# Editing a nanobody against a DUF2653 protein

The target was a DUF2653 domain-containing protein from Peribacillus deserti: MEILFNEQDLIDSLCVYTSLRENIPPEQVQADLGYDQEYGFSASSLAYGRTLRFDEQDMIDAVADYLQEYHQFRPDSLHVKFSYLEEDGIAAVIQVNNSY

The starting binder was a 126-residue nanobody: QVQLQESGGGLVAAGGSLRLSCAASGNISSIKTTGWYRQAPGKERELVASIASDGIIIYADSVKGRFTISRDNAKNTVYLAMASLKPEDTAVYYCAASRLSAPGYGPGDEGYYDYWGQGTQVTVSS

The two are predicted to dock like this:
Amino acid sequence: MEILFNEQDLIDSLCVYTSLRENIPPEQVQADLGYDQEYGFSASSLAYGRTLRFDEQDMIDAVADYLQEYHQFRPDSLHVKFSYLEEDGIAAVIQVNNSY
Amino acid sequence: QVQLQESGGGLVAAGGSLRLSCAASGNISSIKTTGWYRQAPGKERELVASIASDGIIIYADSVKGRFTISRDNAKNTVYLAMASLKPEDTAVYYCAASRLSAPGYGPGDEGYYDYWGQGTQVTVSS
């Protein structure tokens, strides 16, 4: 089965990820996604004047942690793939290889 | 208690389209996830698609790119738009909803869902 994350879903996962790591409310976090043809996918979050920078693996970890916490998926059963389309922005497809 | 009512099933030629509806009533504010399952004759019931209250969507591999799940919160209705229908899509389609996640269950597991509709027949002729 496949799980779809749109741009807002990815932003939400990074806000929660930042919230848990920094011990701040997720509504106080602003997250931004980035894609560069040369350097690939990245993200950042801003909270209380502090900026955190995320590489693609950090973004994968944020998606996996979100799915584990709120949807009971095991992180080791997930394969995350990011995409960029000019009209749609940044998105992810998550392939799940488990059964309960 | 939550009640689910499916509609929109029927007979359609291969390559055709249908839209299924699942209307929810009762204590609907407690619903976390609504999904579509299907059961073909002699087969086990399988997940087709689900949509969670946080907007996370799941599709079975067999329907990816052909089926679209969506939600109308004003009507408390979840839709399954089915395009490029194939004879192997022939089944009874069931709407299912979950209030809470049970330990050890995810949206792809039947045990995740607390409420089930009666089912609607979809038949795709070749």

The site combined target strand residues, chiefly M1 to F5, with helical D9, Y66, Y70 and H71 and loop residues Q72 and F73. Numbering is sequential along each chain and follows no antibody scheme. All structures and binding effects here came from computational prediction, and none from measurement.

## 1. A52->L

The A52->L mutant was predicted to associate with the target more readily than the starting binder. In CDR2, alanine had only grazed target H71, whereas leucine packed against it. The added nonpolar bulk probably outweighed the losses elsewhere: binder I56 left target D9 and H71, and binder S101 lost its hydrogen bond to target Q72. This mutant became the working design, the base for further edits.

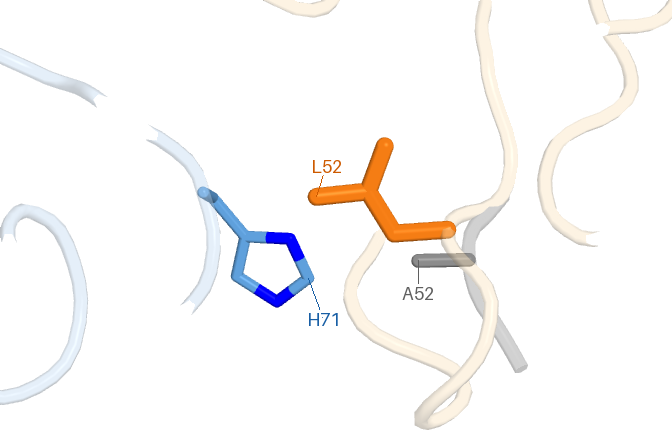
A52->L beside target H71, with the old side chain gray, the new one orange and the target blue. Dashes in these pictures mark polar contacts in a single prediction; the text goes by what most predictions agree on, which may be fewer bonds.

## 2. I57->T/Y112->R

I57->T/Y112->R weakened predicted binding and was dropped. In CDR2, threonine kept the backbone hydrogen bond to target L4. In CDR3, arginine lost tyrosine's faint touch on target Q72, and the loop's contacts shifted: binder P107 left target H71 and F73, binder A102 met target H71 and Q72, and binder Y105 met target M1. Neither edit could be blamed alone.

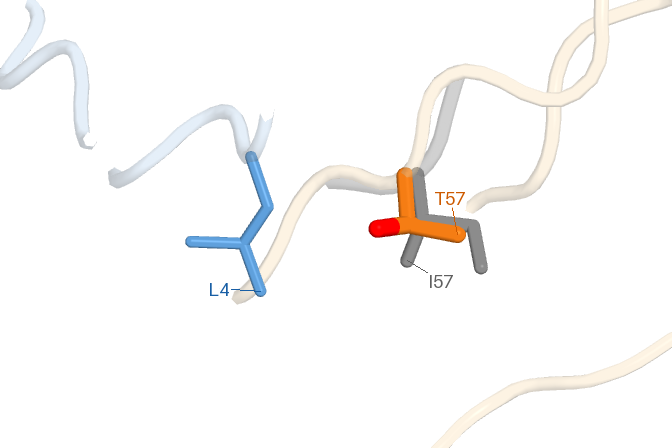
I57->T beside target L4.

## 3. D54->F/I56->V

When D54->F/I56->V was introduced, the modelled complex was far weaker, and the pair was discarded. No reliable binding arrangement emerged. In the working design's CDR2, D54 had hydrogen-bonded to target Y66 and H71, while I56 lay against target F5 and Y66. Phenylalanine could not supply those bonds, and valine offered less surface for packing, so either may have contributed.

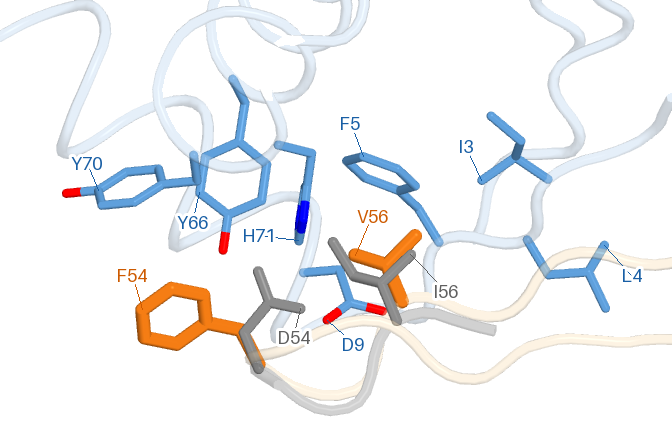
D54->F/I56->V among target residues including F5, D9, Y66 and H71.

## 4. L52->I

For L52->I, the prediction was that binding went down, so leucine stayed. Isoleucine still met target H71, but binder P107 lost that contact. Binder I56 gained packing on target D9, while binder D54 came near D9's like charge. Branching closer to the backbone may have nudged CDR2 into a poorer fit.

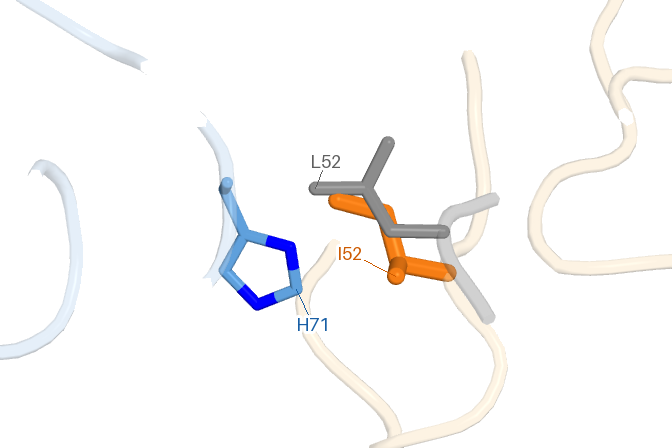
L52->I beside target H71.

## 5. Y59->H

Built into the working design, Y59->H roughly preserved computed binding. Histidine retained this CDR2 position's backbone hydrogen bond to target E2 and its packing against target L4, and added packing and hydrogen bonding with E2. Binder I57 also reached target L4, while binder P107 left target H71. Gains and losses apparently balanced, and tyrosine was retained.

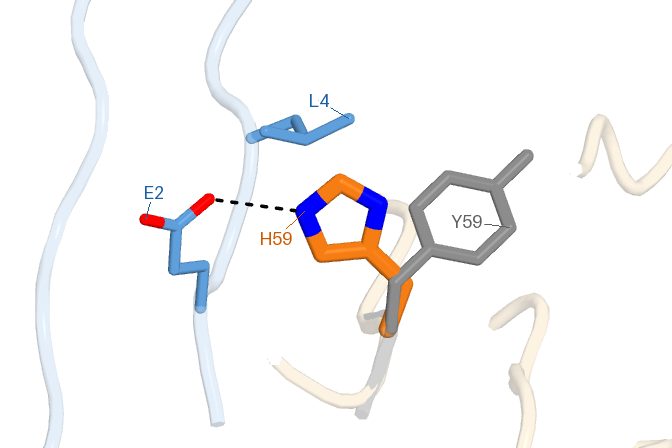
Y59->H beside target E2 and L4.

## 6. I57->L/I58->Y

I57->L/I58->Y made predicted binding much weaker and was not kept. The mutant could not be placed on the target with confidence. Previously, in CDR2, I57 had paired its backbone with target L4, and I58 had nestled among target M1, I3 and F73. Tyrosine may have been too large for that hydrophobic cluster, although this mutant did not separate the edits.

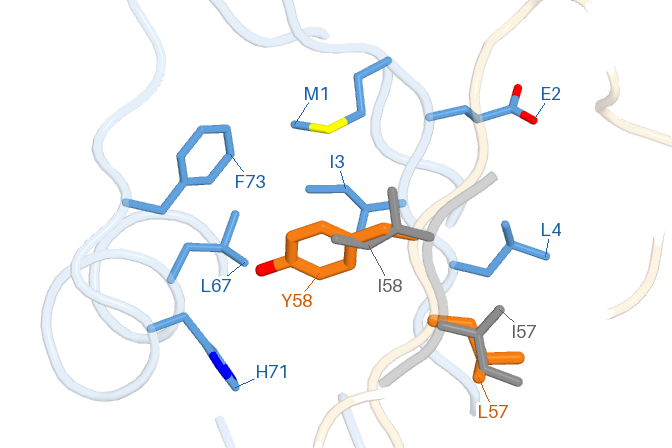
I57->L/I58->Y among target residues including M1, I3, L4 and F73.

## 7. L52->S/S98->A

The L52->S/S98->A mutant was expected to associate far less readily than the working design, and was set aside. Its position on the target was uncertain. Small, polar serine was a poor substitute for leucine's packing against target H71, which offered a plausible explanation. S98 in CDR3 had no stable target contact, but an indirect effect through loop shape remained possible.

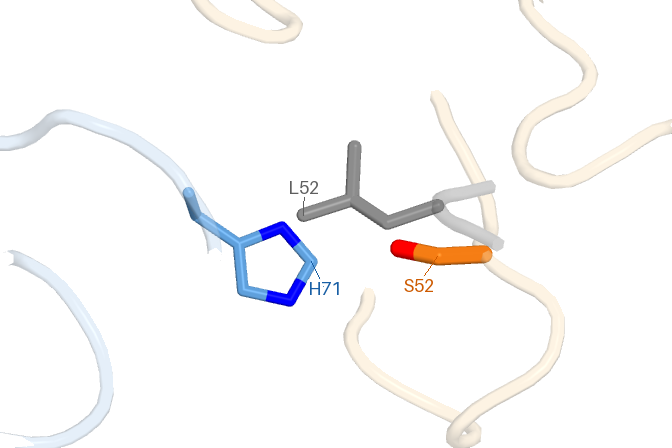
L52->S beside target H71.

## 8. D54->Q/I56->M

D54->Q/I56->M greatly weakened modelled binding, leaving no dependable complex, and was rejected. Glutamine was longer than aspartate and uncharged, so it may have missed the hydrogen bonds to target Y66 and H71. Flexible methionine may also have fitted target F5 and Y66 less snugly than isoleucine.

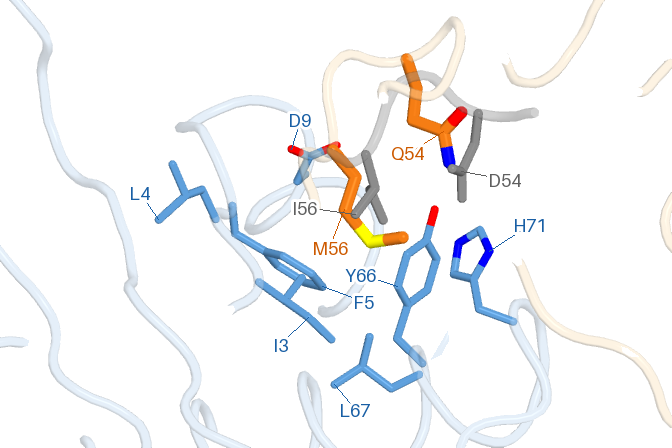
D54->Q/I56->M among target residues including F5, D9, Y66 and H71.

## 9. D54->S

With D54->S introduced, the predicted complex was far weaker, so aspartate stayed. This edit alone was enough to leave the binding geometry unresolved. Serine's hydroxyl could form hydrogen bonds in principle, which suggested that target Y66 and H71 called for the particular reach or charge of aspartate.

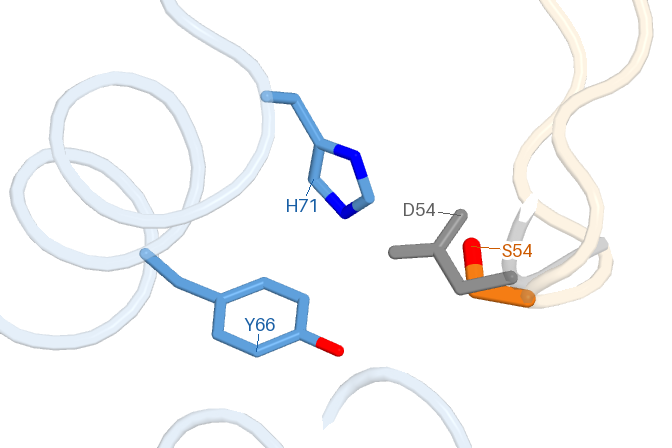
D54->S beside target Y66 and H71.

## 10. I58->N

The computed verdict on I58->N was that binding fell sharply, and the edit was dropped. No trustworthy placement was found. Asparagine was close to isoleucine in size but polar, so the likely cost was the loss of hydrophobic packing against target M1, I3 and F73.

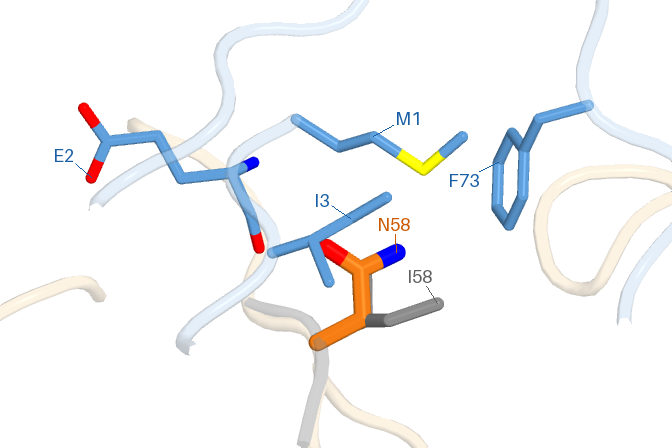
I58->N laid onto the working design's pose, with target M1, E2, I3 and F73.

## 11. L52->M/I57->V

Engineered into the working design, L52->M/I57->V loosened predicted binding and was not adopted. Methionine reached target F73 as well as H71. Valine kept the backbone bond to target L4 and added packing there. These extra contacts did not explain the decline.

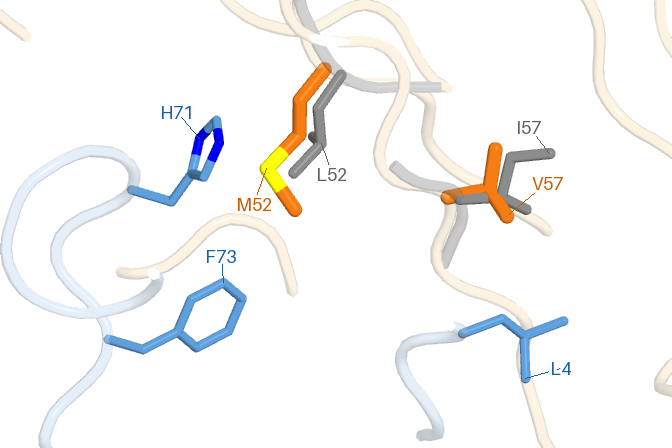
L52->M/I57->V beside target L4, H71 and F73.

## 12. I28->V/S101->G

I28->V/S101->G made essentially no difference to expected binding. Neither position 28 in CDR1 nor position 101 in CDR3 held a lasting target contact, in the working design or in the mutant. Trimming them presumably removed little from the interface. The edits were not carried forward.

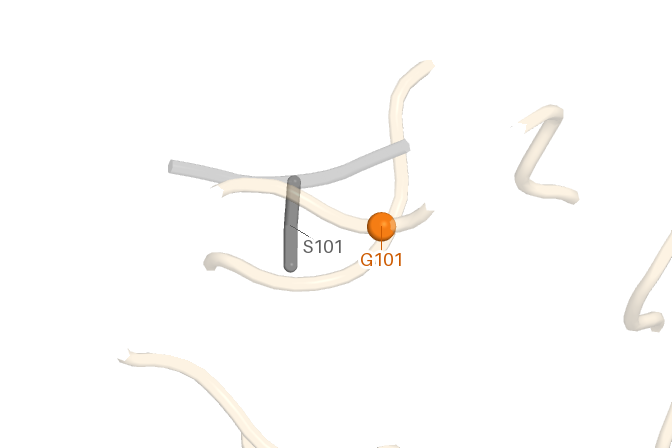
S101->G, with no target residue near enough to draw.

## 13. I58->R/G108->L

The I58->R/G108->L mutant was predicted to associate much less readily, and was discarded. It had no well-defined position on the target. Arginine put a long, charged side chain where isoleucine had met nonpolar target M1, I3 and F73, a likely mismatch. Leucine may also have crowded CDR3, where G108 had just brushed target M1.

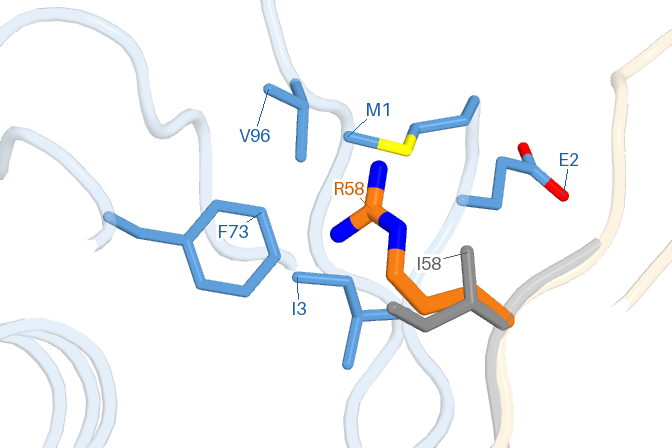
I58->R laid onto the working design's pose, with target residues including M1, I3, F73 and V96.

## 14. I56->F/Y59->P

I56->F/Y59->P severely weakened computed binding, gave no credible arrangement, and was rejected. Proline lacked a backbone amide hydrogen and probably disturbed the pairing that Y59 had made with target E2. Phenylalanine may have overfilled isoleucine's space beside target F5 and Y66. Their separate effects remained unknown.

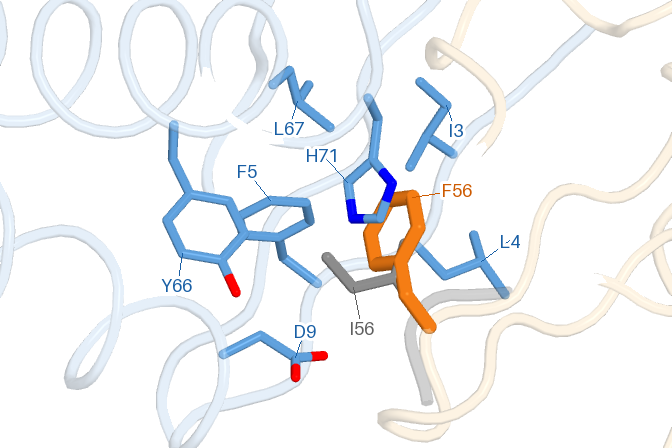
I56->F laid onto the working design's pose, with target residues including F5, D9 and Y66.

## 15. I57->L/Y59->R

When I57->L/Y59->R was introduced, the modelled complex was tighter, and this became the working design. Both CDR2 positions kept their backbone bonds to the target strand. Leucine added packing against target L4, while arginine preserved tyrosine's L4 contact and formed a salt bridge with target E2. Either the packing or the charge pairing could have helped. Leucine's acceptance here also pointed to I58->Y as the likelier problem in mutant 6.

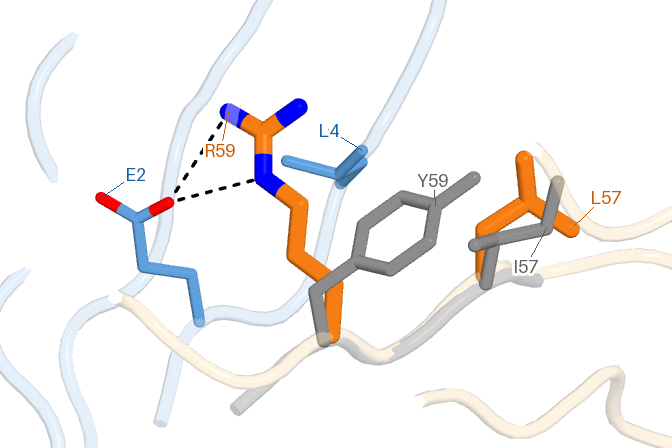
I57->L/Y59->R beside target E2 and L4.

## 16. Y105->G

For Y105->G, predicted binding was about flat, and tyrosine remained. This CDR3 residue had only skimmed target Q72, and glycine made no persistent contact. The aromatic ring seemed to contribute little in this design.

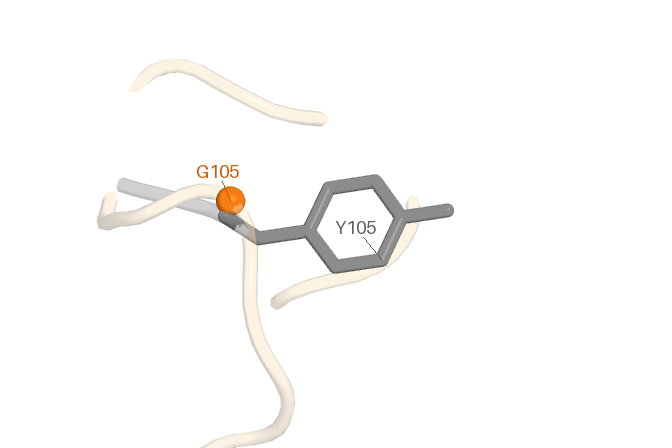
Y105->G, with no target residue near enough to draw.

## 17. L52->H

L52->H made computed binding far weaker, so leucine was kept. Histidine still lay against target H71, and packing appeared between binder I56 and target H71 and between binder K64 and target E2. The contacts did not account for the loss, though partly burying a polar ring may have been costly.

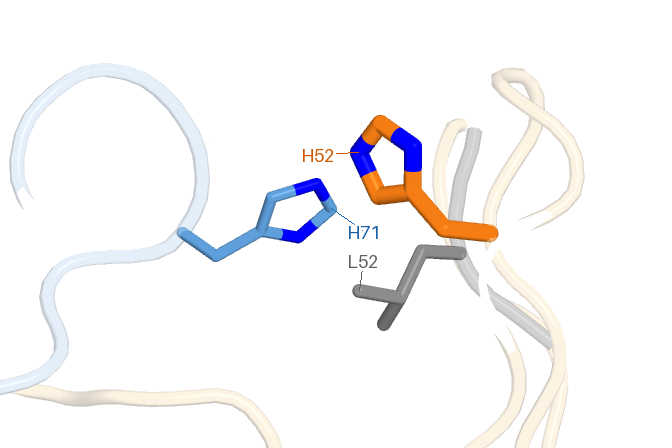
L52->H beside target H71.

## 18. S101->Q/G106->H

The S101->Q/G106->H mutant was predicted to associate more readily and became the working design. In CDR3, S101 had by now been resting on target Q72, whereas the longer glutamine hydrogen-bonded to the backbone of target Y70. G106 had scarcely reached target H71, whereas histidine packed against target F73. The backbones of binder A102 and Y105 also gained hydrogen bonds to target Q72. Together, the edits appeared to seat the loop more fully.

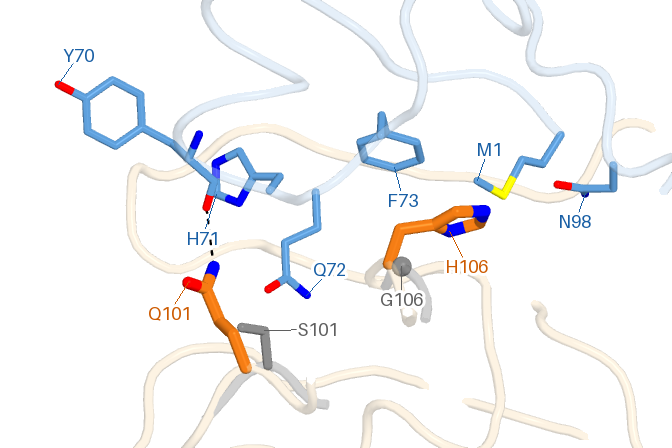
S101->Q/G106->H among target residues including Y70, H71, Q72 and F73.

## 19. L52->E/I56->L

L52->E/I56->L greatly weakened predicted binding and was dropped. Glutamate still met target H71, but placed a charge where nonpolar leucine had been, perhaps unfavorably. At binder position 56, leucine kept target F5 but exchanged D9 and Y66 for I3 and H71. Binder K32 gained a hydrogen bond to the target Y70 backbone, and binder P107 left target H71. Either edit could have caused the decline.

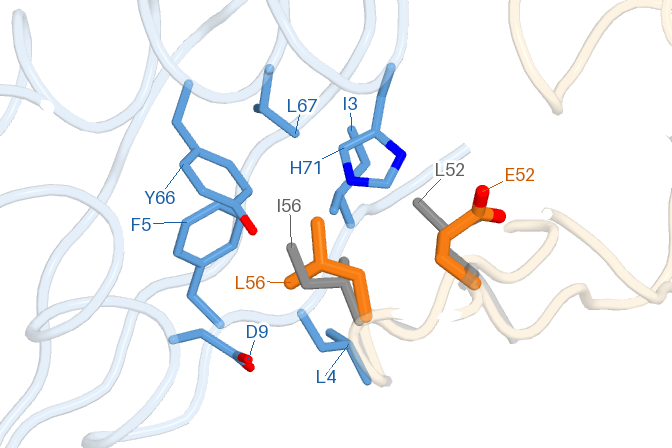
L52->E/I56->L among target residues including I3, F5, D9, Y66 and H71.

## The final design and the target's preferences

Mutant 18 was the best overall, carrying A52->L/I57->L/Y59->R/S101->Q/G106->H. It was predicted to bind far better than the start, with a confidently modelled interface.

Its sequence was: QVQLQESGGGLVAAGGSLRLSCAASGNISSIKTTGWYRQAPGKERELVASILSDGILIRADSVKGRFTISRDNAKNTVYLAMASLKPEDTAVYYCAASRLQAPGYHPGDEGYYDYWGQGTQVTVSS

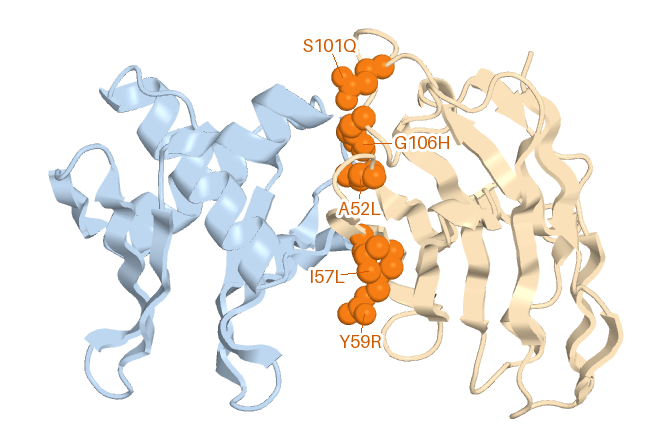
The whole final complex, with the target pale blue, the binder pale orange and side chains that differ from the start as orange spheres.

The predictions favored an interface centered on CDR2, with the backbones of binder positions 57 and 59 paired to target L4 and E2. Leucine and arginine together suited those positions, adding nonpolar packing and a complementary charge. Binder D54 supplied hydrogen bonds to target Y66 and H71, and hydrophobic I58 fitted target M1, I3 and F73. Leucine was the best residue tried at binder position 52, against target H71. Isoleucine remained preferred at 56, against target F5, D9 and Y66, although its replacements were tested only in pairs.

Around this core, the predictions favored CDR3's Q101 and H106 together, a long polar side chain reaching the target Y70 backbone and a ring meeting target F73. Binder P107 packed against target H71 and F73, and framework K64 added a salt bridge to target E2.

The changes to avoid, by these predictions, were replacing D54 and putting polar side chains at 52 or 58. Paired edits also cautioned against charge at 52 or 58, bulky rings at 56 or 58, and proline at 59. Extra contacts alone did not guarantee better predicted binding.